Nanobody mutations against a DddA-like deaminase toxin

The nanobody covered a mostly helical surface, mixing hydrophobic and acidic side chains, on a DddA-like double-stranded DNA deaminase toxin from Actinoalloteichus. It also reached a neighbouring loop and the end of the target chain. All structures and binding effects here were computed rather than measured.

Target sequence: MHGTHDPAPADEPPQGRPLPHPSNTPWEAAPGTGVAWVAWARDQLPERPRGRGQTTGIILGSSDGSGERMVSGHEPESDLAGLILATSDVFPEHRLRDLAIADVARHVETKLAVRQAEAGVTHTVVVLNNRMCDGLYGCTEAVAAILPRGFSMTVWEPGRSRPTIIEGKAT

Starting nanobody (VHH): EVQLVESGGGLVQPGGSLRLSCVGSGRRYLLSSTGWYRQAPGQEPEFLARISPLGRIEYADSVKGRFTISRDLAKSTVYLQMDYLKPEDTAVYYCNAFHPPSKENAWGQGTQVTVSS

This is the structural model for those sequences.
């Protein structure tokens, strides 16, 4: 396991190391949020005529019930998601792999997965105004590759009567 | 399972500058917050600065304005730029990584910084 070059005792970390700041994200979903809240969130989301425009999501768990908005596109979350997915074996080798990762990394649910994991928030709920992508490089696989085991995300897509629940698989 | 290696410590005159580096690796590194602490002999450890995976930065009041934390995600490296160094800054400087999902901490082996004429 360890070689003969273990550091000298004077190099060991100090005792009683301070813990980092705990997660204080206000968007963590409250248990028991009902279908009526989902309908309200759907009413708040912008329409996407002819399927055009950014995807917008509303994340449950705001203390005032208004939910936080998140839009697709490039943000620090998407850069970090891309790095995580590139080092994951969840997506197969394919000539377009890097482009597909860069694309899926900018999606609302993918960026949310990074925020969720970074904040240590076990469960989130998001309502989207667009369907999640599918196929070889789907959003469900991307979110699962980012979220640790024991974490989950509940995703409500437009027009669906039931959500998709994505369980984390990152170790 | 985060591994950290500090470098850049050494001897410097009062008023001088030094830049510490912390190279991180391991499957949990990308989602870990990375920070710097120091400990002088006989003293309690002191938090200095921290940068989150998404780039949020925090400094201890004692070093604000003199120390700057930064990172290069592509190189998996976090830096601590220390300016206007004083003899009181003499200590072993440690890099720390905290992984919020697992609540695990990783520590580097430390690098000595000595400020004296």
């Amino acid at each position: 396991m360890h070689g003969t070059h273990d550091p000298a005792p004077a190099d060991e970390p100090p005792q009683g190391r301070p813990l980092p700041h705990p997660s204080n994200t206000p968007w963590e979903a409250a248990p028991g949020t009902g279908v009526a809240w989902v309908a309200w969130a759907r009413d708040q989301l912008p329409e996407r005529p002819r399927g055009r425009g950014q995807t917008t999501g509303i994340i449950l768990g705001s203390s005032d019930g208004s939910g936080e908005r998140m839009v697709s596109g490039h943000e620090p979350e998407s850069d970090l998601a891309g790095l995580i997915l590139a080092t994951s074996d969840v997506f197969p080798e394919h000539r377009l792999r890097d482009l597909a990762i860069a694309d899926v990394a900018r999606h609302v649910e993918t960026k949310l997965a990074v925020r969720q994991a970074e904040a240590g928030v076990t469960h989130t709920v998001v309502v989207l105004n667009n369907r999640m992508c599918d196929g070889l490089y789907g959003c469900t696989e991307a979110v699962a590759a980012i979220l640790p085991r024991g974490f989950s995300m509940t995703v409500w897509e437009p027009g669906r009567s039931r959500p998709t629940i994505i369980e984390g698989k990152a170790t | 399972e985060v591994q950290l290696v500090e470098s850049g410590g050494g001897l410097v005159q009062p008023g001088g500058s030094l830049r510490l580096s912390c190279v991180g690796s391991g499957r949990r590194y990308l989602l870990s917050s990375t920070g710097w602490y120091r400990q002088a002999p006989g003293q309690e450890p002191e938090f200095l600065a921290r940068i989150s995976p998404l780039g949020r930065i925090e400094y201890a009041d004692s070093v604000k304005g003199r120390f700057t934390i930064s990172r290069d995600l592509a190189k998996s490296t976090v830096y601590l730029q220390m300016d206007y160094l004083k003899p009181e800054d003499t200590a072993v400087y440690y890099c720390n990584a905290f992984h919020p999902p697992s609540k695990e901490n990783a520590w580097g082996q430390g690098t000595q910084v000595t400020v004296s004429s």

Numbering runs sequentially along each chain, not by an antibody scheme. At the start, the binder's CDR1 lay against target L80, L83 and I84 and reached T171. CDR2 met target P76 and E77, CDR3 met A117, P148 and F151, and all three loops touched E118. Each step mutated the template, meaning the best design so far.

Step 1. Changing S to Y at position 52 and L to R at position 54, both in CDR2, was predicted to cost much of the affinity. Binder S52 had only grazed target E118, while L54 had rested against P76, E77 and E118. The variant could not be placed reliably, and neither mutation could be blamed alone.

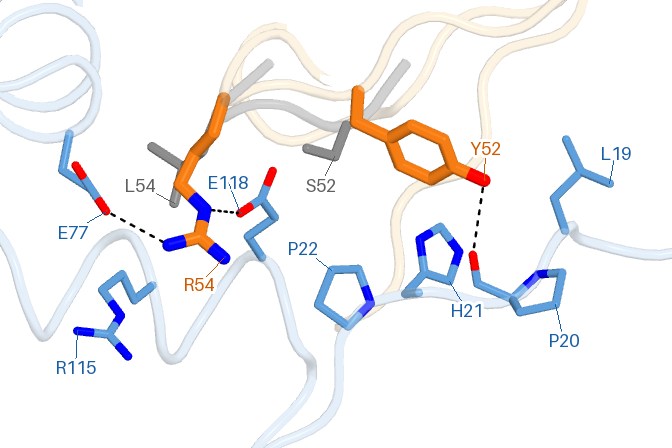
S to Y at 52 and L to R at 54 near target P20, E77, R115 and E118, with old side chains gray, new ones orange and target residues blue. Throughout, dashed lines are the polar contacts of just the one model drawn; the text follows the consensus of the predictions, so the two can differ.

Step 2. L to P at position 54 likely made a far poorer binder than the template. No dependable binding geometry emerged. Proline has less reach than leucine and restricts the backbone, so it may have given up the packing against target P76, E77 and E118 or distorted CDR2.

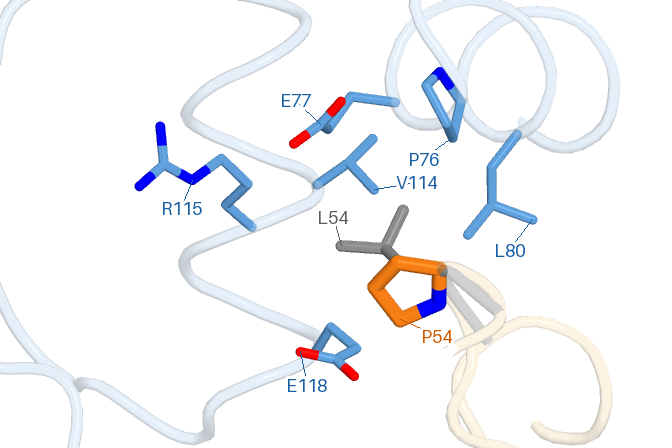
L to P at 54, overlaid on the template's pose, with target P76, E77 and E118.

Step 3. With R to D at position 50 in CDR2 and P to L at position 101 in CDR3, predicted binding weakened. Binder R50 had no lasting target contact, whereas P101 had sat against target A117, P148 and F151. The variant's placement was uncertain, and either the charge reversal or the loss of a rigid ring could have been responsible.

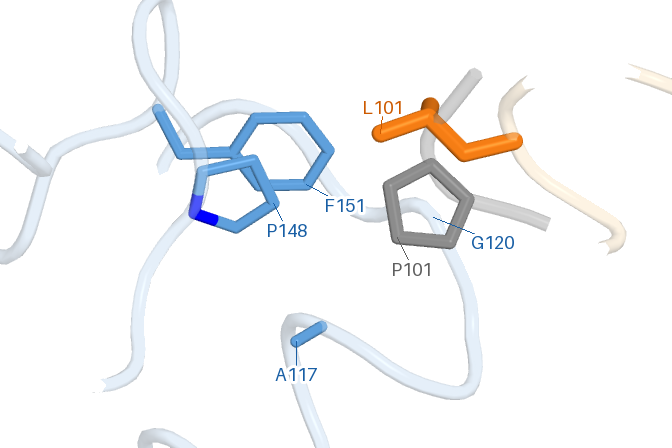
P to L at 101, with target A117, G120, P148 and F151.

Step 4. After L to K at position 54, computed affinity sank far below the template's, and no convincing complex formed. Lysine might seem a natural partner for target E77 and E118. However, glutamate also has a nonpolar stem, and leucine had probably used those stems, along with target P76, as a packing surface ill suited to a charged group.

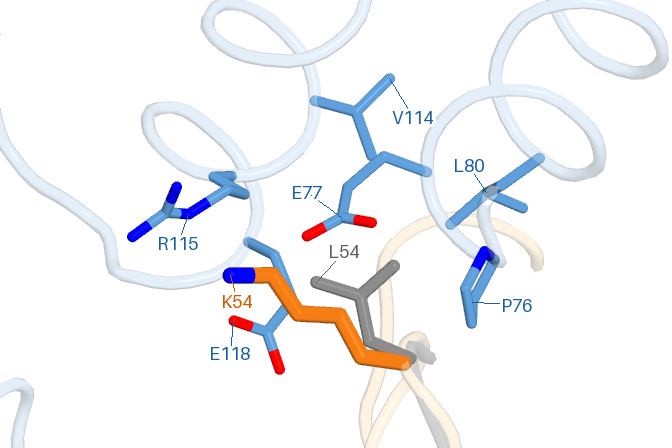
L to K at 54, overlaid on the template's pose, with target P76, E77 and E118.

Step 5. The variant with P to V at position 53 and R to E at position 56 was modelled as a much weaker binder. Both CDR2 residues had engaged target E118, P53 by packing and R56 through a salt bridge. Repulsion between glutamates was a plausible cause, but the variant had no settled position and the proline's loss may also have mattered.

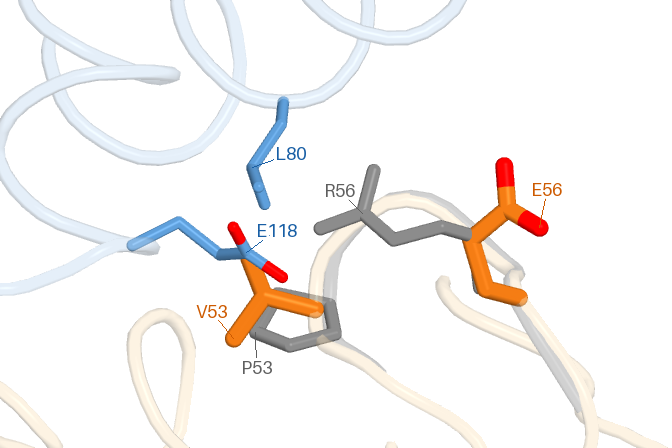
P to V at 53 and R to E at 56, overlaid on the template's pose, with target L80 and E118.

Step 6. R to L at position 28 in CDR1 and R to G at position 50 rendered the binder far less potent in the prediction. Binder R28 had hydrogen-bonded to the backbone of target T171, which a leucine side chain cannot do. Glycine might also have loosened CDR2, though the new contacts were too uncertain to read.

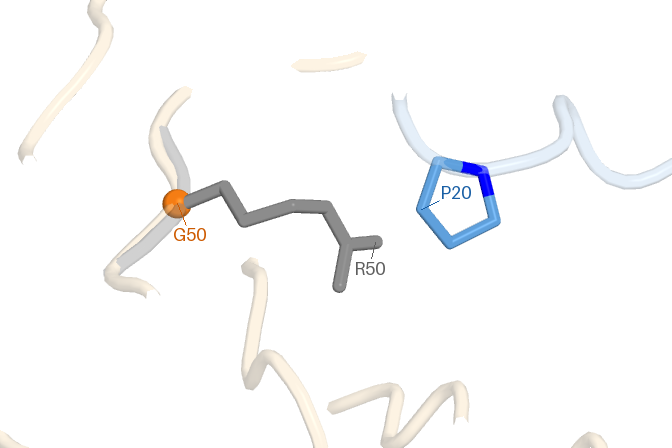
R to G at 50, overlaid on the template's pose, with target P20.

Step 7. R to I at position 28, on its own, was predicted to lose a great deal of affinity. The variant found no clear seat on the target. This isolated binder R28, suggesting that its long, positive side chain and hydrogen bond to target T171 could not be replaced by hydrophobic bulk.

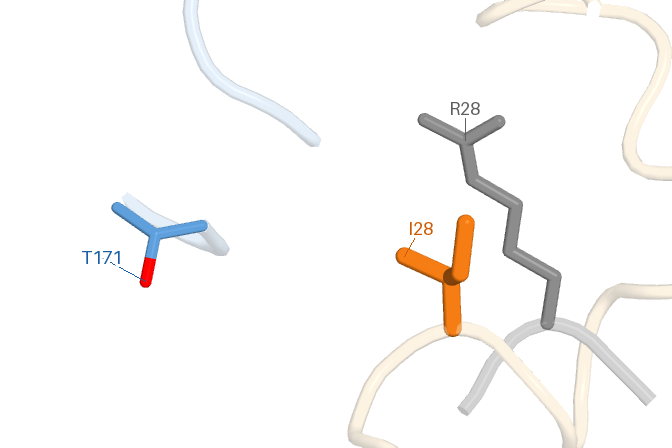
R to I at 28, with target T171.

Step 8. Combining R to I at position 28, L to I at position 30 and E to K at position 58 likely gave a far poorer binder. In CDR1, L30 had lain across target L80, L83 and I84, while E58 in CDR2 had no regular partner. No trustworthy arrangement emerged. Since the mutation at 28 was damaging alone, this said little about the other two.

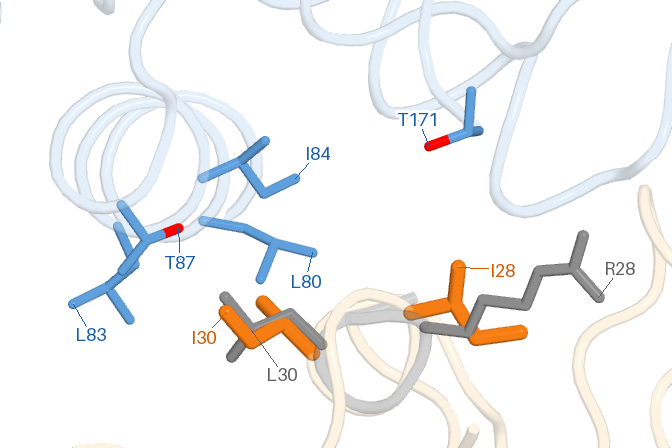
L to I at 30 and R to I at 28, overlaid on the template's pose, with target L80, L83, I84 and T171.

Step 9. With R to Y at position 50 and L to V at position 54, modelled binding weakened. The binder's orientation was unresolved. Valine kept the hydrophobic character at 54 but may have been too short to span target P76, E77 and E118. The tyrosine's effect could not be separated out.

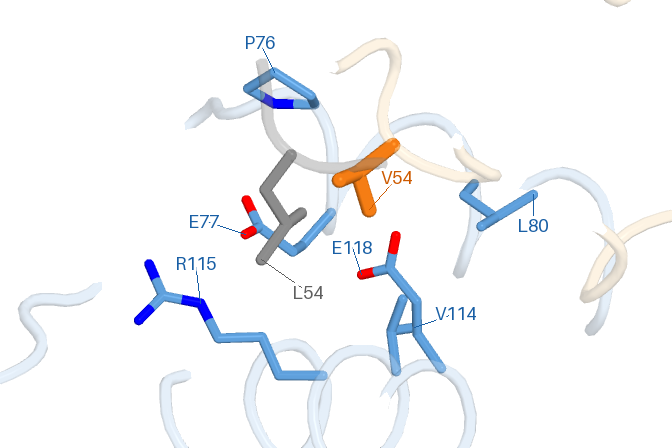
L to V at 54, with target P76, E77 and E118.

Step 10. After P to R at position 100 in CDR3, predicted affinity rose above the template's. Proline had simply leaned on target E118. In a shifted pose, arginine hydrogen-bonded to that residue's backbone and lay along target A119 and G120. The added contacts may have helped, as may release from proline's backbone constraint. This variant became the template.

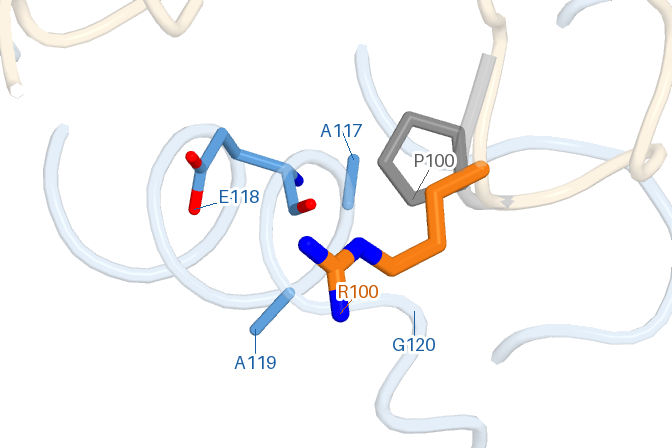
P to R at 100, with target A117, E118, A119 and G120.

Step 11. The variant with R to L at position 28, L to F at position 31 and P to R at position 53 was computed to be a much weaker binder. The original residues had respectively bonded to target T171, packed against I84 and A117, and touched E118. With three contact points altered and no reliable placement, the cause could not be assigned.

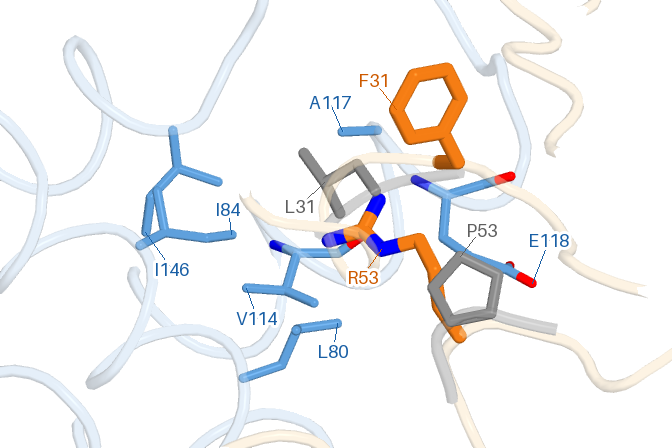
P to R at 53 and L to F at 31, overlaid on the template's pose, with target I84, A117 and E118.

Step 12. L to F at position 31 alone rendered the binder far less potent in the model. This CDR1 side chain kept target I84 and A117 and added L80, V114 and E118. But the binder moved: its framework L73 left target L83, and its P101 left A117 and P148. The larger ring apparently gained local contact at the expense of the wider fit.

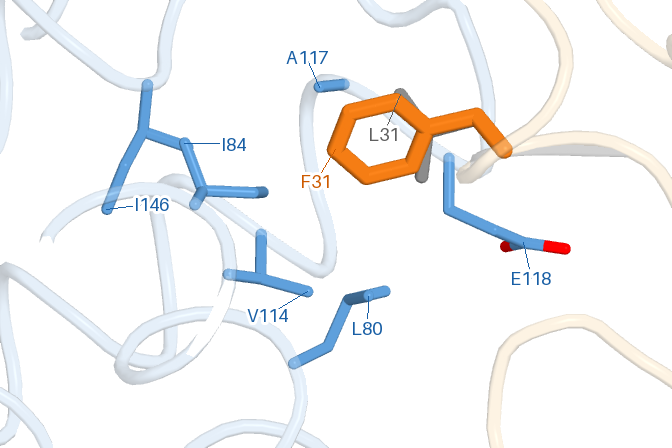
L to F at 31, with the old binder overlaid on the new pose, beside target L80, I84, V114, A117 and E118.

Step 13. The variant with S to R at position 52 and H to Y at position 99 was predicted to gain affinity. Where serine had scarcely reached target E118, arginine formed salt bridges with E118 and E12 and packed against the latter. In CDR3, Y99 brushed target P148, whereas histidine had made no consistent contact. The pose shifted, and binder R27 lost its hydrogen bond to target T171. Charge pairing was the likelier explanation, though neither mutation was tested alone. Both were carried forward.

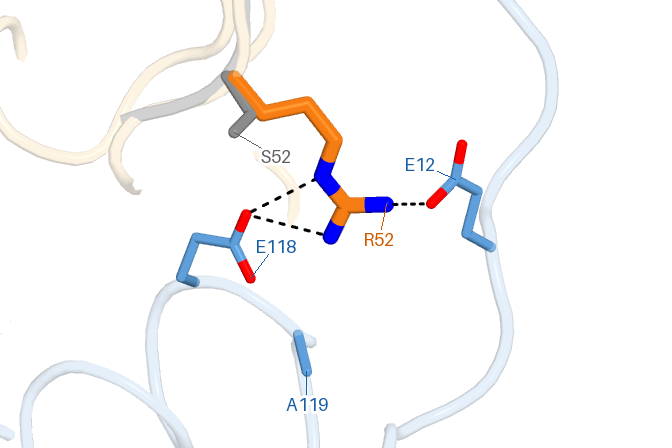
S to R at 52, with the old binder overlaid on the new pose, beside target E12, E118 and A119.

Step 14. L to K at position 54, N to F at position 96 and R to P at position 100 likely made a far poorer binder. The complex was poorly defined. Binder L54 had been packing against target P76, E77, R115 and E118, and R100 against A119 and G120, while N96 in CDR3 had only skimmed A8. Steps 4 and 10 had already disfavored lysine at 54 and proline at 100, so the phenylalanine's effect remained unknown.

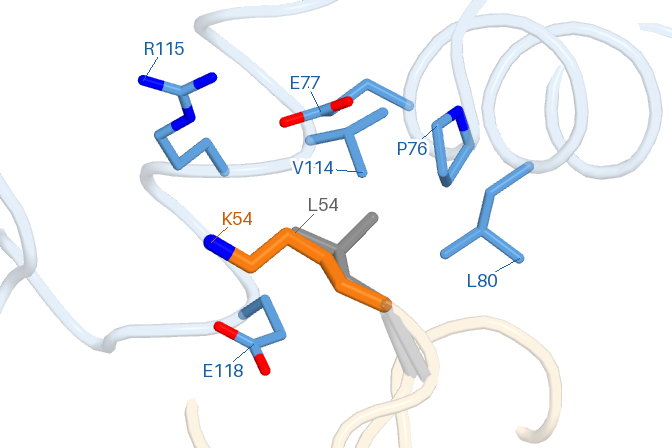
L to K at 54, overlaid on the template's pose, with target P76, E77, R115 and E118.

Step 15. With F to E at position 98, R to S at position 100 and N to D at position 105, all in CDR3, predicted binding improved. Binder F98 and N105 had lightly touched the target's P7 to P9 stretch, and their acidic replacements made no stable contact. Serine sat against target E118 instead of A119 and G120. As the pose shifted, binder Y37 left target P9 and R52 left E12, while R27 regained T171 and L54 added L80 and V114. Closer seating on the helices may have outweighed the N-terminal contacts, but no single mutation could be credited. All three entered the template.

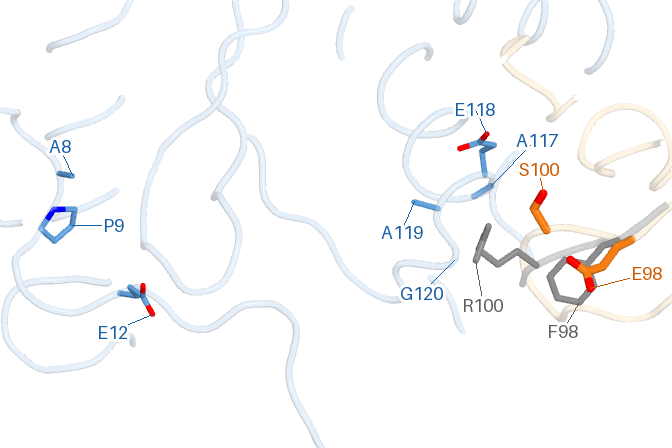
R to S at 100 and F to E at 98, with target A8, P9, E12 and A117 to G120.

Step 16. After L to F at position 30 and P to Y at position 53, expected affinity fell far below the template's. Binder L30 had fitted against target L80, L83 and I84, and P53 against E118. The aromatic rings may have crowded these sites, although no credible pose was available to confirm it. The template was retained.

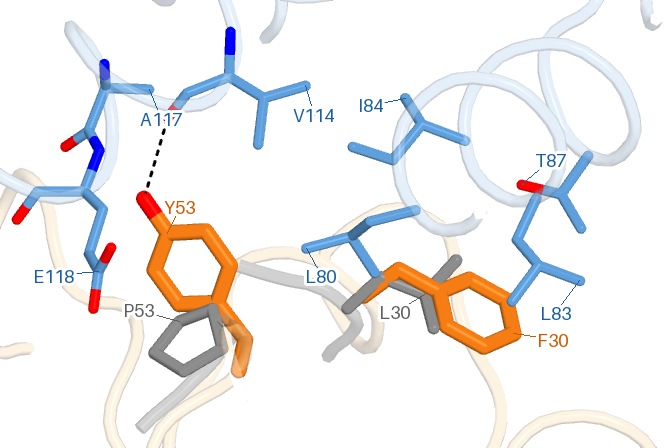
L to F at 30 and P to Y at 53, overlaid on the template's pose, with target L80, L83, I84 and E118.

The best design came from step 15 and was predicted to bind far better than the start, with a confidently modelled interface. Its net mutations were S to R at position 52, F to E at 98, H to Y at 99, P to S at 100 and N to D at 105.

Final sequence: EVQLVESGGGLVQPGGSLRLSCVGSGRRYLLSSTGWYRQAPGQEPEFLARIRPLGRIEYADSVKGRFTISRDLAKSTVYLQMDYLKPEDTAVYYCNAEYSPSKEDAWGQGTQVTVSS

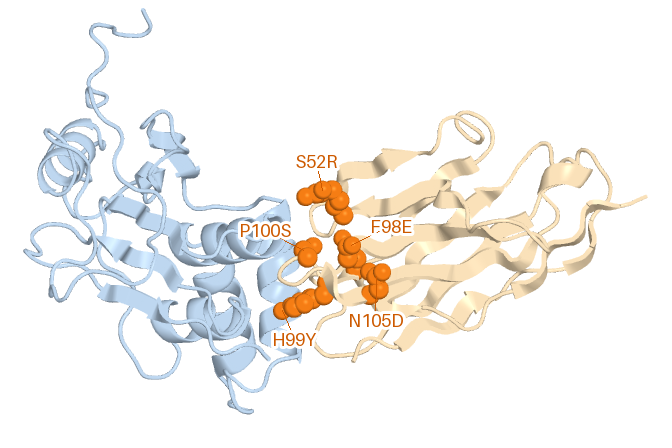
The final complex, with the target pale blue, the binder pale orange and side chains that differ from the start as orange spheres.

The predictions favored leucines at binder positions 30, 31 and 54 against the target's helical face around L80, L83, I84 and V114, supported by framework L73. Target E118 was met by a salt bridge from R52 and by packing from P53, L54 and S100. At the edges, binder R27 and R28 hydrogen-bonded to target T171, and the compact P101 rested on A117, P148 and F151. Position 100 accommodated arginine or, alongside two other CDR3 mutations, serine.

The clearest changes to avoid, each tested alone, were isoleucine at 28, phenylalanine at 31, and proline or lysine at 54. Aromatics at 30 and 53, an acid at 56 and leucine at 101 were disfavored only in combinations. Overall, the predictions favored preserving the snug aliphatic core and its arginine hydrogen bonds, while adjusting position 52 and the CDR3 residues around P101.